Binding a MarR family regulator with a minibinder

The target was a DNA-binding MarR family transcriptional regulator from Actinomycetes.

Target sequence: MDGESLTYELLRLVHAMDGATNAAIDDVLAELRLTHALADALWHLDPAAPAPTMRGMAATLRCDPSTVTFLADRLAQLGYATREPDPGDRRTKVLHLTEDGRAARRRLVAAATTRTPIARLGEAEQRRLHALLTTAMRRE

Starting binder, 88 residues: GYEKAKRRVLRLAREAKEEAEKVKDDDEKFLDIYIDLWDDADKILSKAFDDAGKEDFFKAKALKREIRRFVFRLYKAHKRYLRRKARQ

Computed backbone of the complex, before any changes:
């Protein structure tokens, strides 16, 4: 397999692993009333981090700001998030998890990390994979 | 393959637009219809993706992006409709 063919195959495997993870948690997603796009947004609302602005969320999800607005509206309808003024700039909104949103996120993360094909790898292999993916994602 | 998946996705988009017209005054139901279209299209195109050669891989990715753009344009038009209705 030449270099171009190997890169293409790795790209296919990355997409397949994401799909396999999503399929493995479909029951939990249904219980939480989440689509895959909503689950991705919820996943990136880390309660240990500052609440992101809409622009920050768009950068994280690598999507248009209008897509984030659509996802935020749906998360708010589900009762998982609210848009609140940024304490440092009241004209800017941040996306903040509710109590229900935190609970939903915990269930989502627990199910995904347990059932993903990544969990079939041993800890040493997961650490190596993390290092390789981090290197590939680094901007320099 | 890709062509069959494309036809399915475009049919779903047309049906979603028709259903959304029936509930255009209900923002929650309108939003639900289009988030479901996005989810369904992603599932269909991802499955077509598993068997794709290089060319169809990029075609499926492009169509997923186009469905997202379609959903966003209708969402914006819907918000404008609701604002105009509220001013009446």
């Amino acid at each position: 397999m030449d270099g171009e063919s190997l890169t293409y195959e790795l790209l296919r495997l990355v997409h397949a692993m994401d799909g396999a993870t999503n399929a493995a948690i479909d029951d939990v997603l249904a219980e939480l009333r989440l689509t895959h796009a909503l689950a991705d947004a919820l996943w990136h609302l880390d309660p240990a981090a500052p609440a992101p602005t809409m622009r920050g969320m768009a950068a994280t999800l690598r999507c248009d700001p209008s897509t984030v607005t659509f996802l935020a509206d749906r998360l708010a309808q589900l009762g998982y998030a609210t848009r609140e003024p940024d304490p440092g700039d009241r004209r800017t909104k941040v996306l903040h998890l509710t109590e229900d949103g935190r609970a939903a996120r915990r269930r989502l993360v627990a199910a995904a990390t347990t059932r993903t094909p990544i969990a079939r790898l041993g800890e040493a292999e997961q650490r190596r994979l993390h290092a390789l993916l981090t290197t590939a994602m680094r901007r320099e | 393959g890709y062509e069959k998946a494309k036809r399915r996705v475009l049919r779903l988009a047309r049906e979603a637009k028709e259903e959304a017209e029936k509930v255009k005054d209900d923002d929650e139901k309108f939003l639900d219809i289009y988030i479901d279209l996005w989810d369904d299209a992603d599932k269909i195109l991802s499955k077509a993706f598993d068997d794709a050669g290089k060319e169809d891989f990029f075609k499926a990715k492009a169509l997923k992006r186009e469905i997202r753009r379609f959903v966003f344009r209708l969402y914006k038009a819907h918000k404008r409709y609701l604002r105009r209705k509220a001013r009446q």

All structures and outcomes here were predicted by computation, and none was measured in an experiment.

The first candidate carried D39E+K54M and was compared with the starting binder, the initial reference. Binder D39, in helix 2, lay against target T35 and hydrogen-bonded to the backbone of target H36. Binder K54, in helix 3, formed a salt bridge with target E4 and met target Y8 through packing and a backbone hydrogen bond. Put simply, the candidate was predicted to hold the target about as tightly as before, so the reference stayed. E39 added packing and a hydrogen bond with target H36, which lost contact with binder K43. M54 rested on target E4 and Y8 without the polar bonds. Gains and losses may have cancelled.

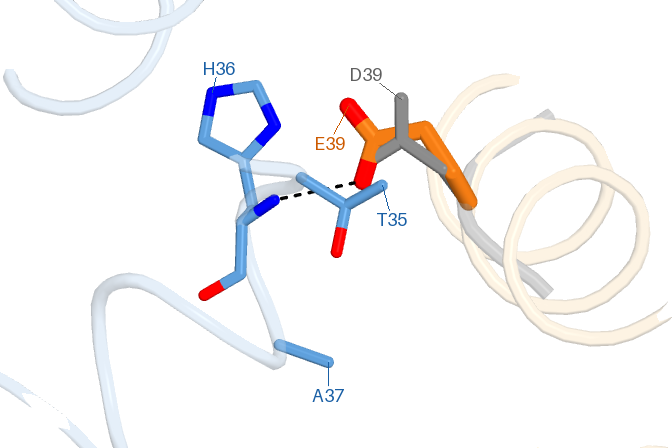
D39E beside target T35, H36 and A37, with the old side chain in gray, the new one in orange and target residues in blue. Throughout, dashed lines are the polar contacts of just the one model drawn; the text goes by what most predictions agree on, which may be fewer bonds.

The second candidate, F72W, enlarged a helix 3 ring that touched target S66. Applied to this binder, the mutation was predicted to be severely detrimental to binding, and it was dropped. The complex could not be modelled with confidence, so there were no new contacts to interpret. The rigid, bulky indole may simply not have fitted.

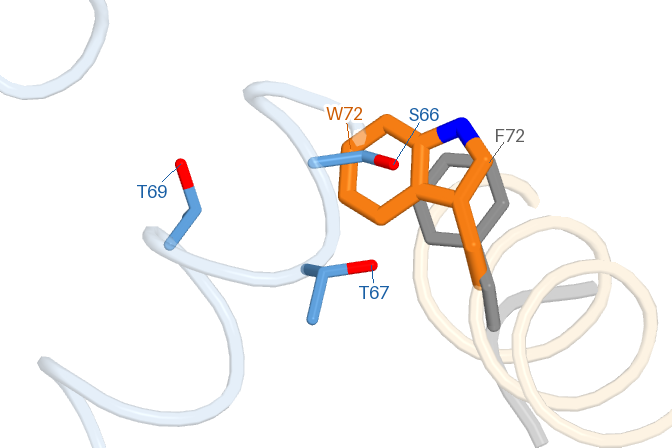
F72W near target S66, T67 and T69.

F72M replaced the same ring, next to target S66, with a flexible side chain. Against the reference, predicted binding was far better, and this candidate became the new reference. M72 kept the contact with target S66 and also reached T67 and F70. An unbranched hydrophobic chain could probably follow this helical surface more closely than either aromatic ring.

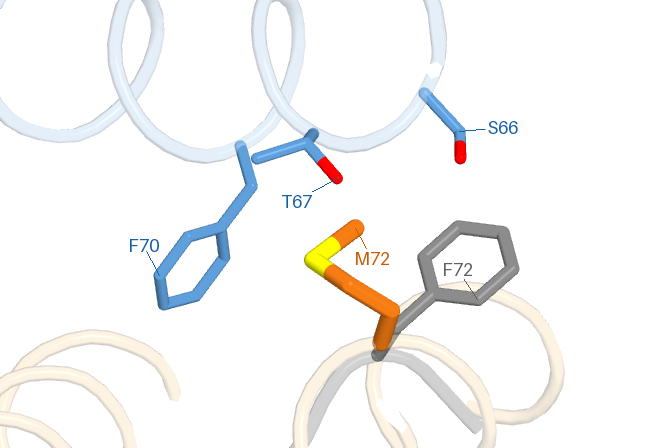
F72M near target S66, T67 and F70.

Y34L changed a helix 2 tyrosine that leaned on target F70. When placed in the reference, it shifted predicted binding strongly for the better and was carried forward with M72. L34 touched the same target residue, so the contacts alone did not explain the gain. A compact, wholly nonpolar side chain may have sat more comfortably against the phenyl ring.

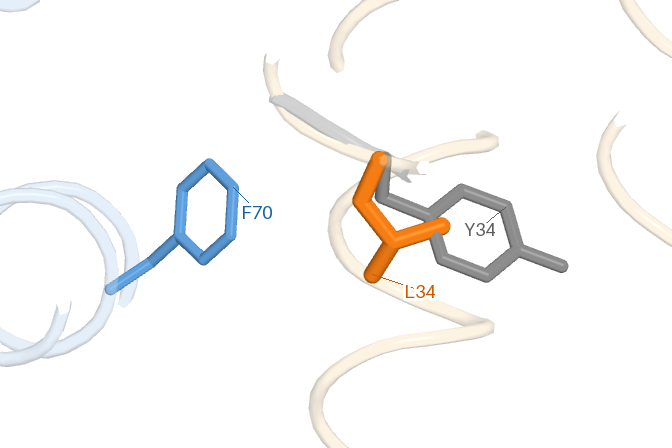
Y34L beside target F70.

D39P put proline in place of the aspartate that touched target T35 and bonded to the H36 backbone. In short, this binder was expected to hold on far less tightly, and it was set aside. P39 still touched target T35, but the hydrogen bond was gone. Binder W38 also lost target T67 and L71, and binder D27 lost a hydrogen bond to target Q77. Proline lacks the amide hydrogen that a helix relies on, and these scattered losses suggested a distorted helix 2.

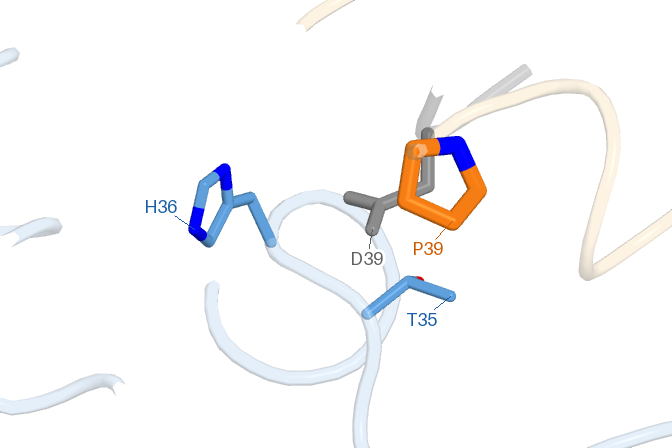
D39P beside target T35 and H36.

M72G removed the side chain that lay across target S66, T67 and F70. In this binder, the mutation was predicted to harm binding, so methionine stayed. G72 made only a backbone hydrogen bond to target S66. Elsewhere, binder F58 and R68 gained contacts with target L11 and T67, respectively, but binder D39 and K43 lost their links to target H36, and binder D27 its bond to target Q77. Binder K79 also came near the like charge of target R83. Losing the methionine's packing probably let the binder settle differently, and glycine may have loosened the helix.

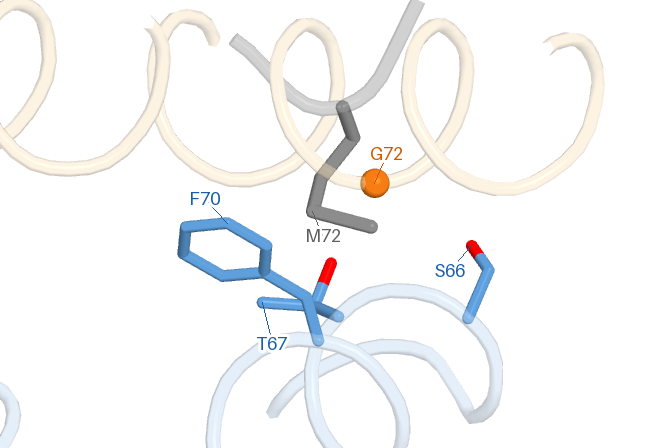
M72G near target S66, T67 and F70.

D39E, now alone, lengthened the acid that met target T35 and the H36 backbone. Compared with the reference, computed binding was about equivalent, and D39 was retained. E39 kept those contacts and added packing and a hydrogen bond with target H36, while binder K43 again lost touch with that histidine. One contact appeared to have been traded for another.

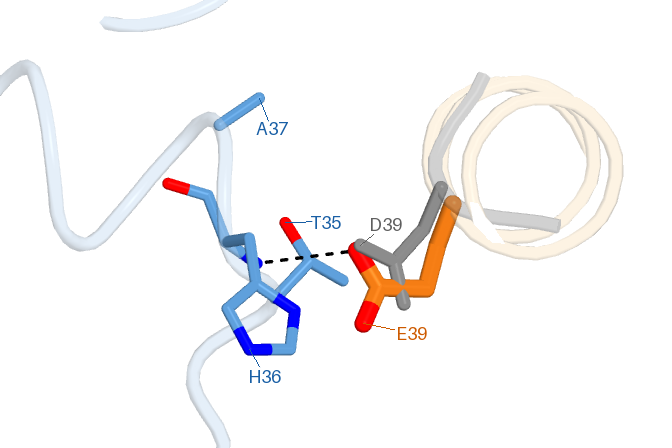
D39E beside target T35, H36 and A37.

K43S shortened the helix 2 lysine that rested against target H36. Introduced into the reference, it shifted predicted binding unfavorably and was not kept. S43 had no lasting contact with the target, although binder D39 gained a hydrogen bond to target H36. Serine was probably too short to replace the packing offered by lysine's long chain.

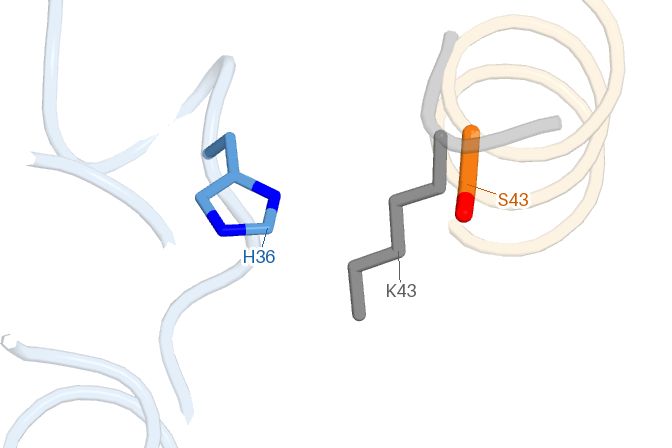
K43S near target H36.

D32M+W38V altered two helix 2 positions. Binder D32 formed a salt bridge with target R74, and binder W38 nestled among target A37, T67, F70 and L71. Put simply, the pair was predicted to weaken binding greatly, and the reference stood. M32 only grazed target R74, and V38 made no consistent target contact. A new salt bridge from binder E28 to target R74, and packing of binder F58 on target L11, did not compensate. Uncovering the hydrophobic patch and removing the original charge pair were both plausible causes, and their effects could not be separated.

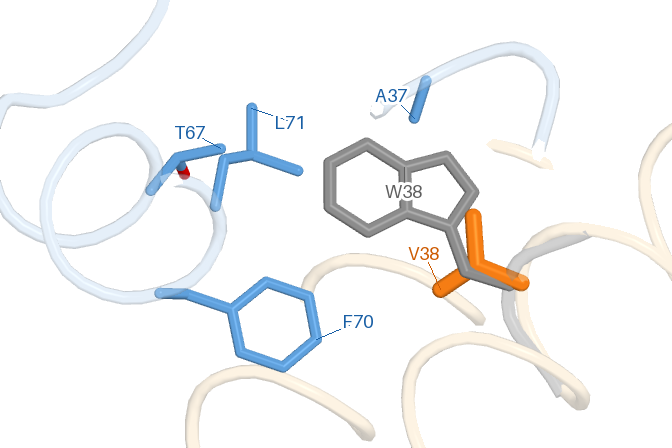
W38V near target A37, T67, F70 and L71.

S46D+F49M lay farther along helix 2. Binder S46 made a backbone hydrogen bond with target H15, while binder F49 touched that histidine and made a backbone hydrogen bond with target R12. Applied together, the mutations were predicted to benefit binding, and both joined M72 and L34 in the reference. The earlier contacts persisted, and D46 now also pressed against target H15. Binder D50 gained a hydrogen bond to that histidine, and binder F58 reached target Y8. A better fit around target H15 was a likely explanation, though neither mutation could be credited alone.

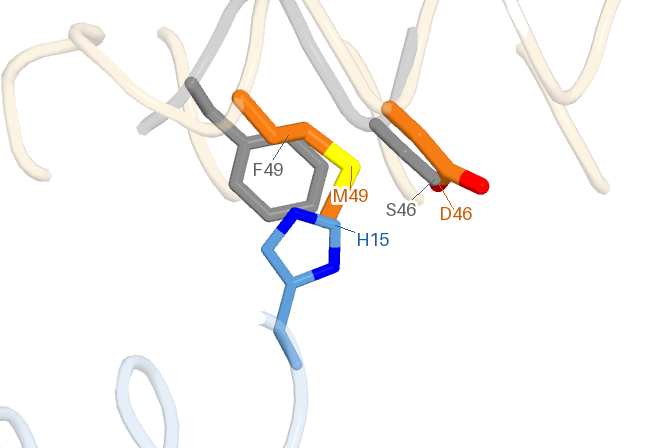
S46D+F49M around target H15.

E28D shortened a helix 2 acid that touched target Q77. Set against the updated reference, it came out about equal in predicted binding and was not adopted. D28 still reached target Q77, which suggested that either chain length served this contact.

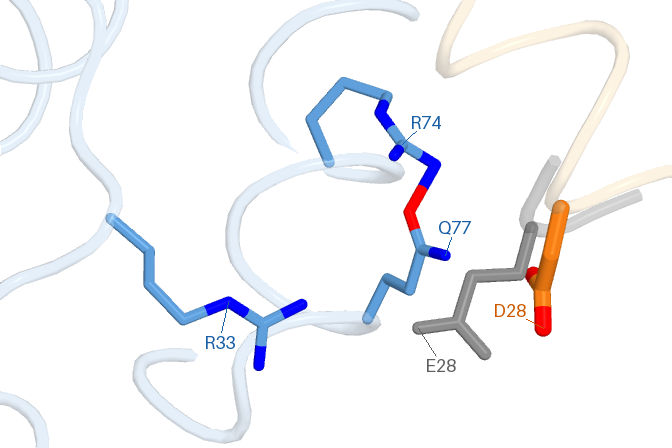
E28D near target R33, R74 and Q77.

Y75F removed the hydroxyl from a helix 3 tyrosine that lay against target T69, F70 and D73 and hydrogen-bonded to that aspartate. When placed in the reference, it left modelled binding about where it was, and tyrosine stayed. F75 lost target D73 but kept T69 and F70. The ring probably mattered more than the hydrogen bond, since polar groups must give up bonds to water in order to pair.

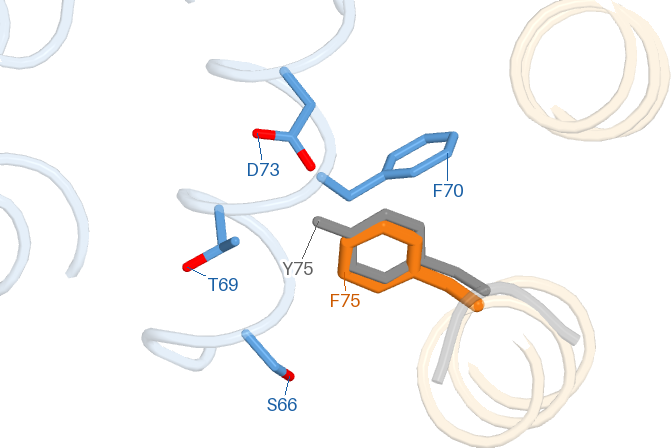
Y75F near target S66, T69, F70 and D73.

G53N added a side chain in the loop between binder helices 2 and 3, where glycine only brushed target Y8 and R12. In plain terms, the binder was expected to stick much as before, so the reference was unchanged. N53 was just as marginal in its contacts, and its amide apparently found no useful partner.

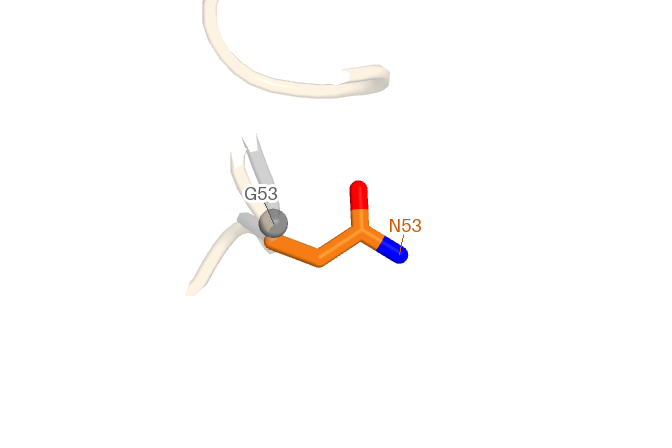
G53N in the binder loop, with no target residue close enough to be drawn.

D39E was then made in the reference containing D46 and M49, where the aspartate still met target T35 and the H36 backbone. In this setting it was predicted to be neutral for binding and was left out. E39 again added packing and a hydrogen bond with target H36, this time at no cost to binder K43. A trade with that lysine therefore could not be the whole explanation, and the extra contacts seemed worth little.

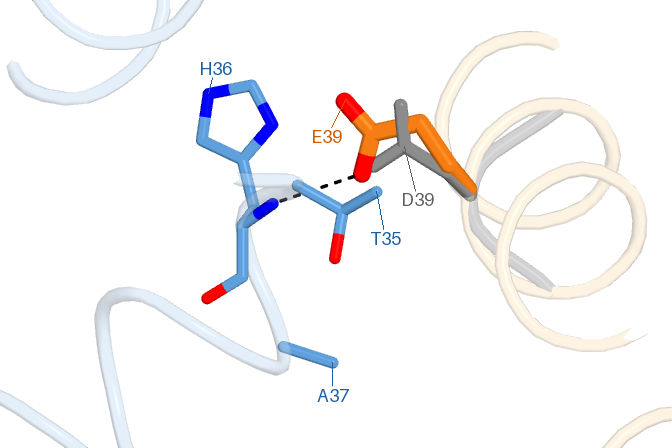
D39E beside target T35, H36 and A37.

W38R+A48F replaced the tryptophan that covered target A37, T67, F70 and L71, along with a helix 2 alanine that had no persistent target contact. Relative to the reference, predicted binding was worse, and the pair was rejected. R38 touched only target A37, and F48 found no stable partner on the target. Binder A52 gained a backbone hydrogen bond to target Y8, while binder M49 lost its own to target R12. Charged arginine probably suited the largely nonpolar patch poorly, although a contribution from A48F could not be excluded.

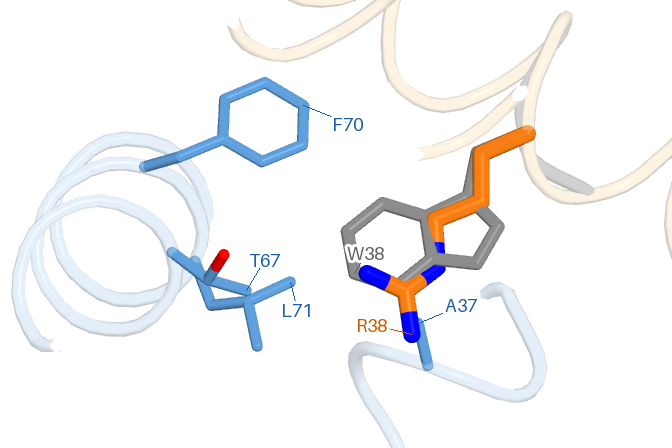
W38R near target A37, T67, F70 and L71.

D39E+G53N combined mutations of the aspartate at target T35 and H36 and the glycine that skimmed target Y8 and R12. Placed together in the reference, they left predicted binding essentially unchanged, and neither was kept. E39 made its usual added contacts with target H36, N53 hardly engaged the target, and binder K54 lost its backbone hydrogen bond to target Y8. The result agreed with the neutral behavior of each mutation alone.

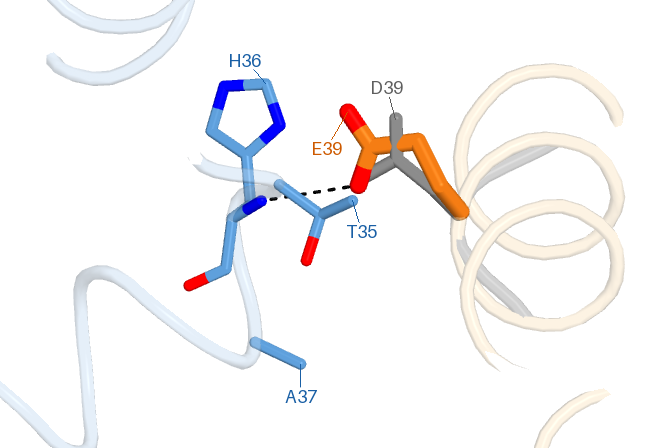
D39E beside target T35, H36 and A37.

The best design overall carried Y34L+S46D+F49M+F72M. It ranked far above the start in predicted binding, and its interface was modelled with confidence.

Final sequence: GYEKAKRRVLRLAREAKEEAEKVKDDDEKFLDILIDLWDDADKILDKAMDDAGKEDFFKAKALKREIRRFVMRLYKAHKRYLRRKARQ

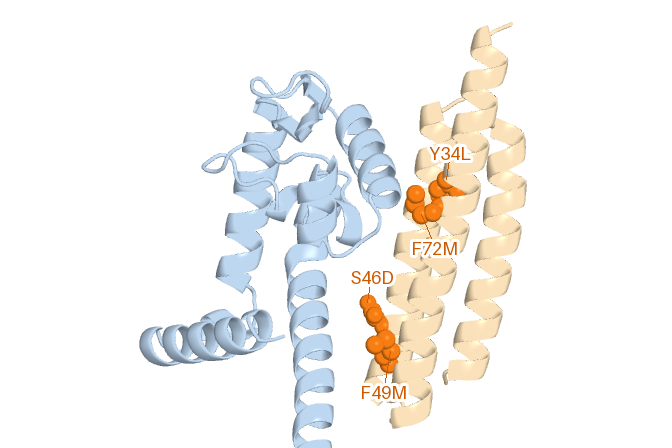
The whole final complex, with the target in pale blue, the binder in pale orange and the side chains that differ from the start as orange spheres.

The predictions favored a binder that surrounded target F70 with well-fitted hydrophobic side chains: L31, L34, I35 and W38 from helix 2, and V71, M72 and Y75 from helix 3. The largest gains came from leucine at 34 and flexible methionine at 72, while either tyrosine or phenylalanine served at 75. The large ring of binder W38 and the salt bridge from binder D32 to target R74 appeared worth keeping, though they were changed only in paired mutations. Near target H36, the models preferred an acid of either length at binder position 39 and a long lysine at 43. Near target H15, they favored binder D46 and M49 together. Binder positions 28 and 53 tolerated the mutations tried without benefit. The predictions argued against proline at 39, serine at 43, tryptophan or glycine at 72, and combinations that put a small or charged residue at 38.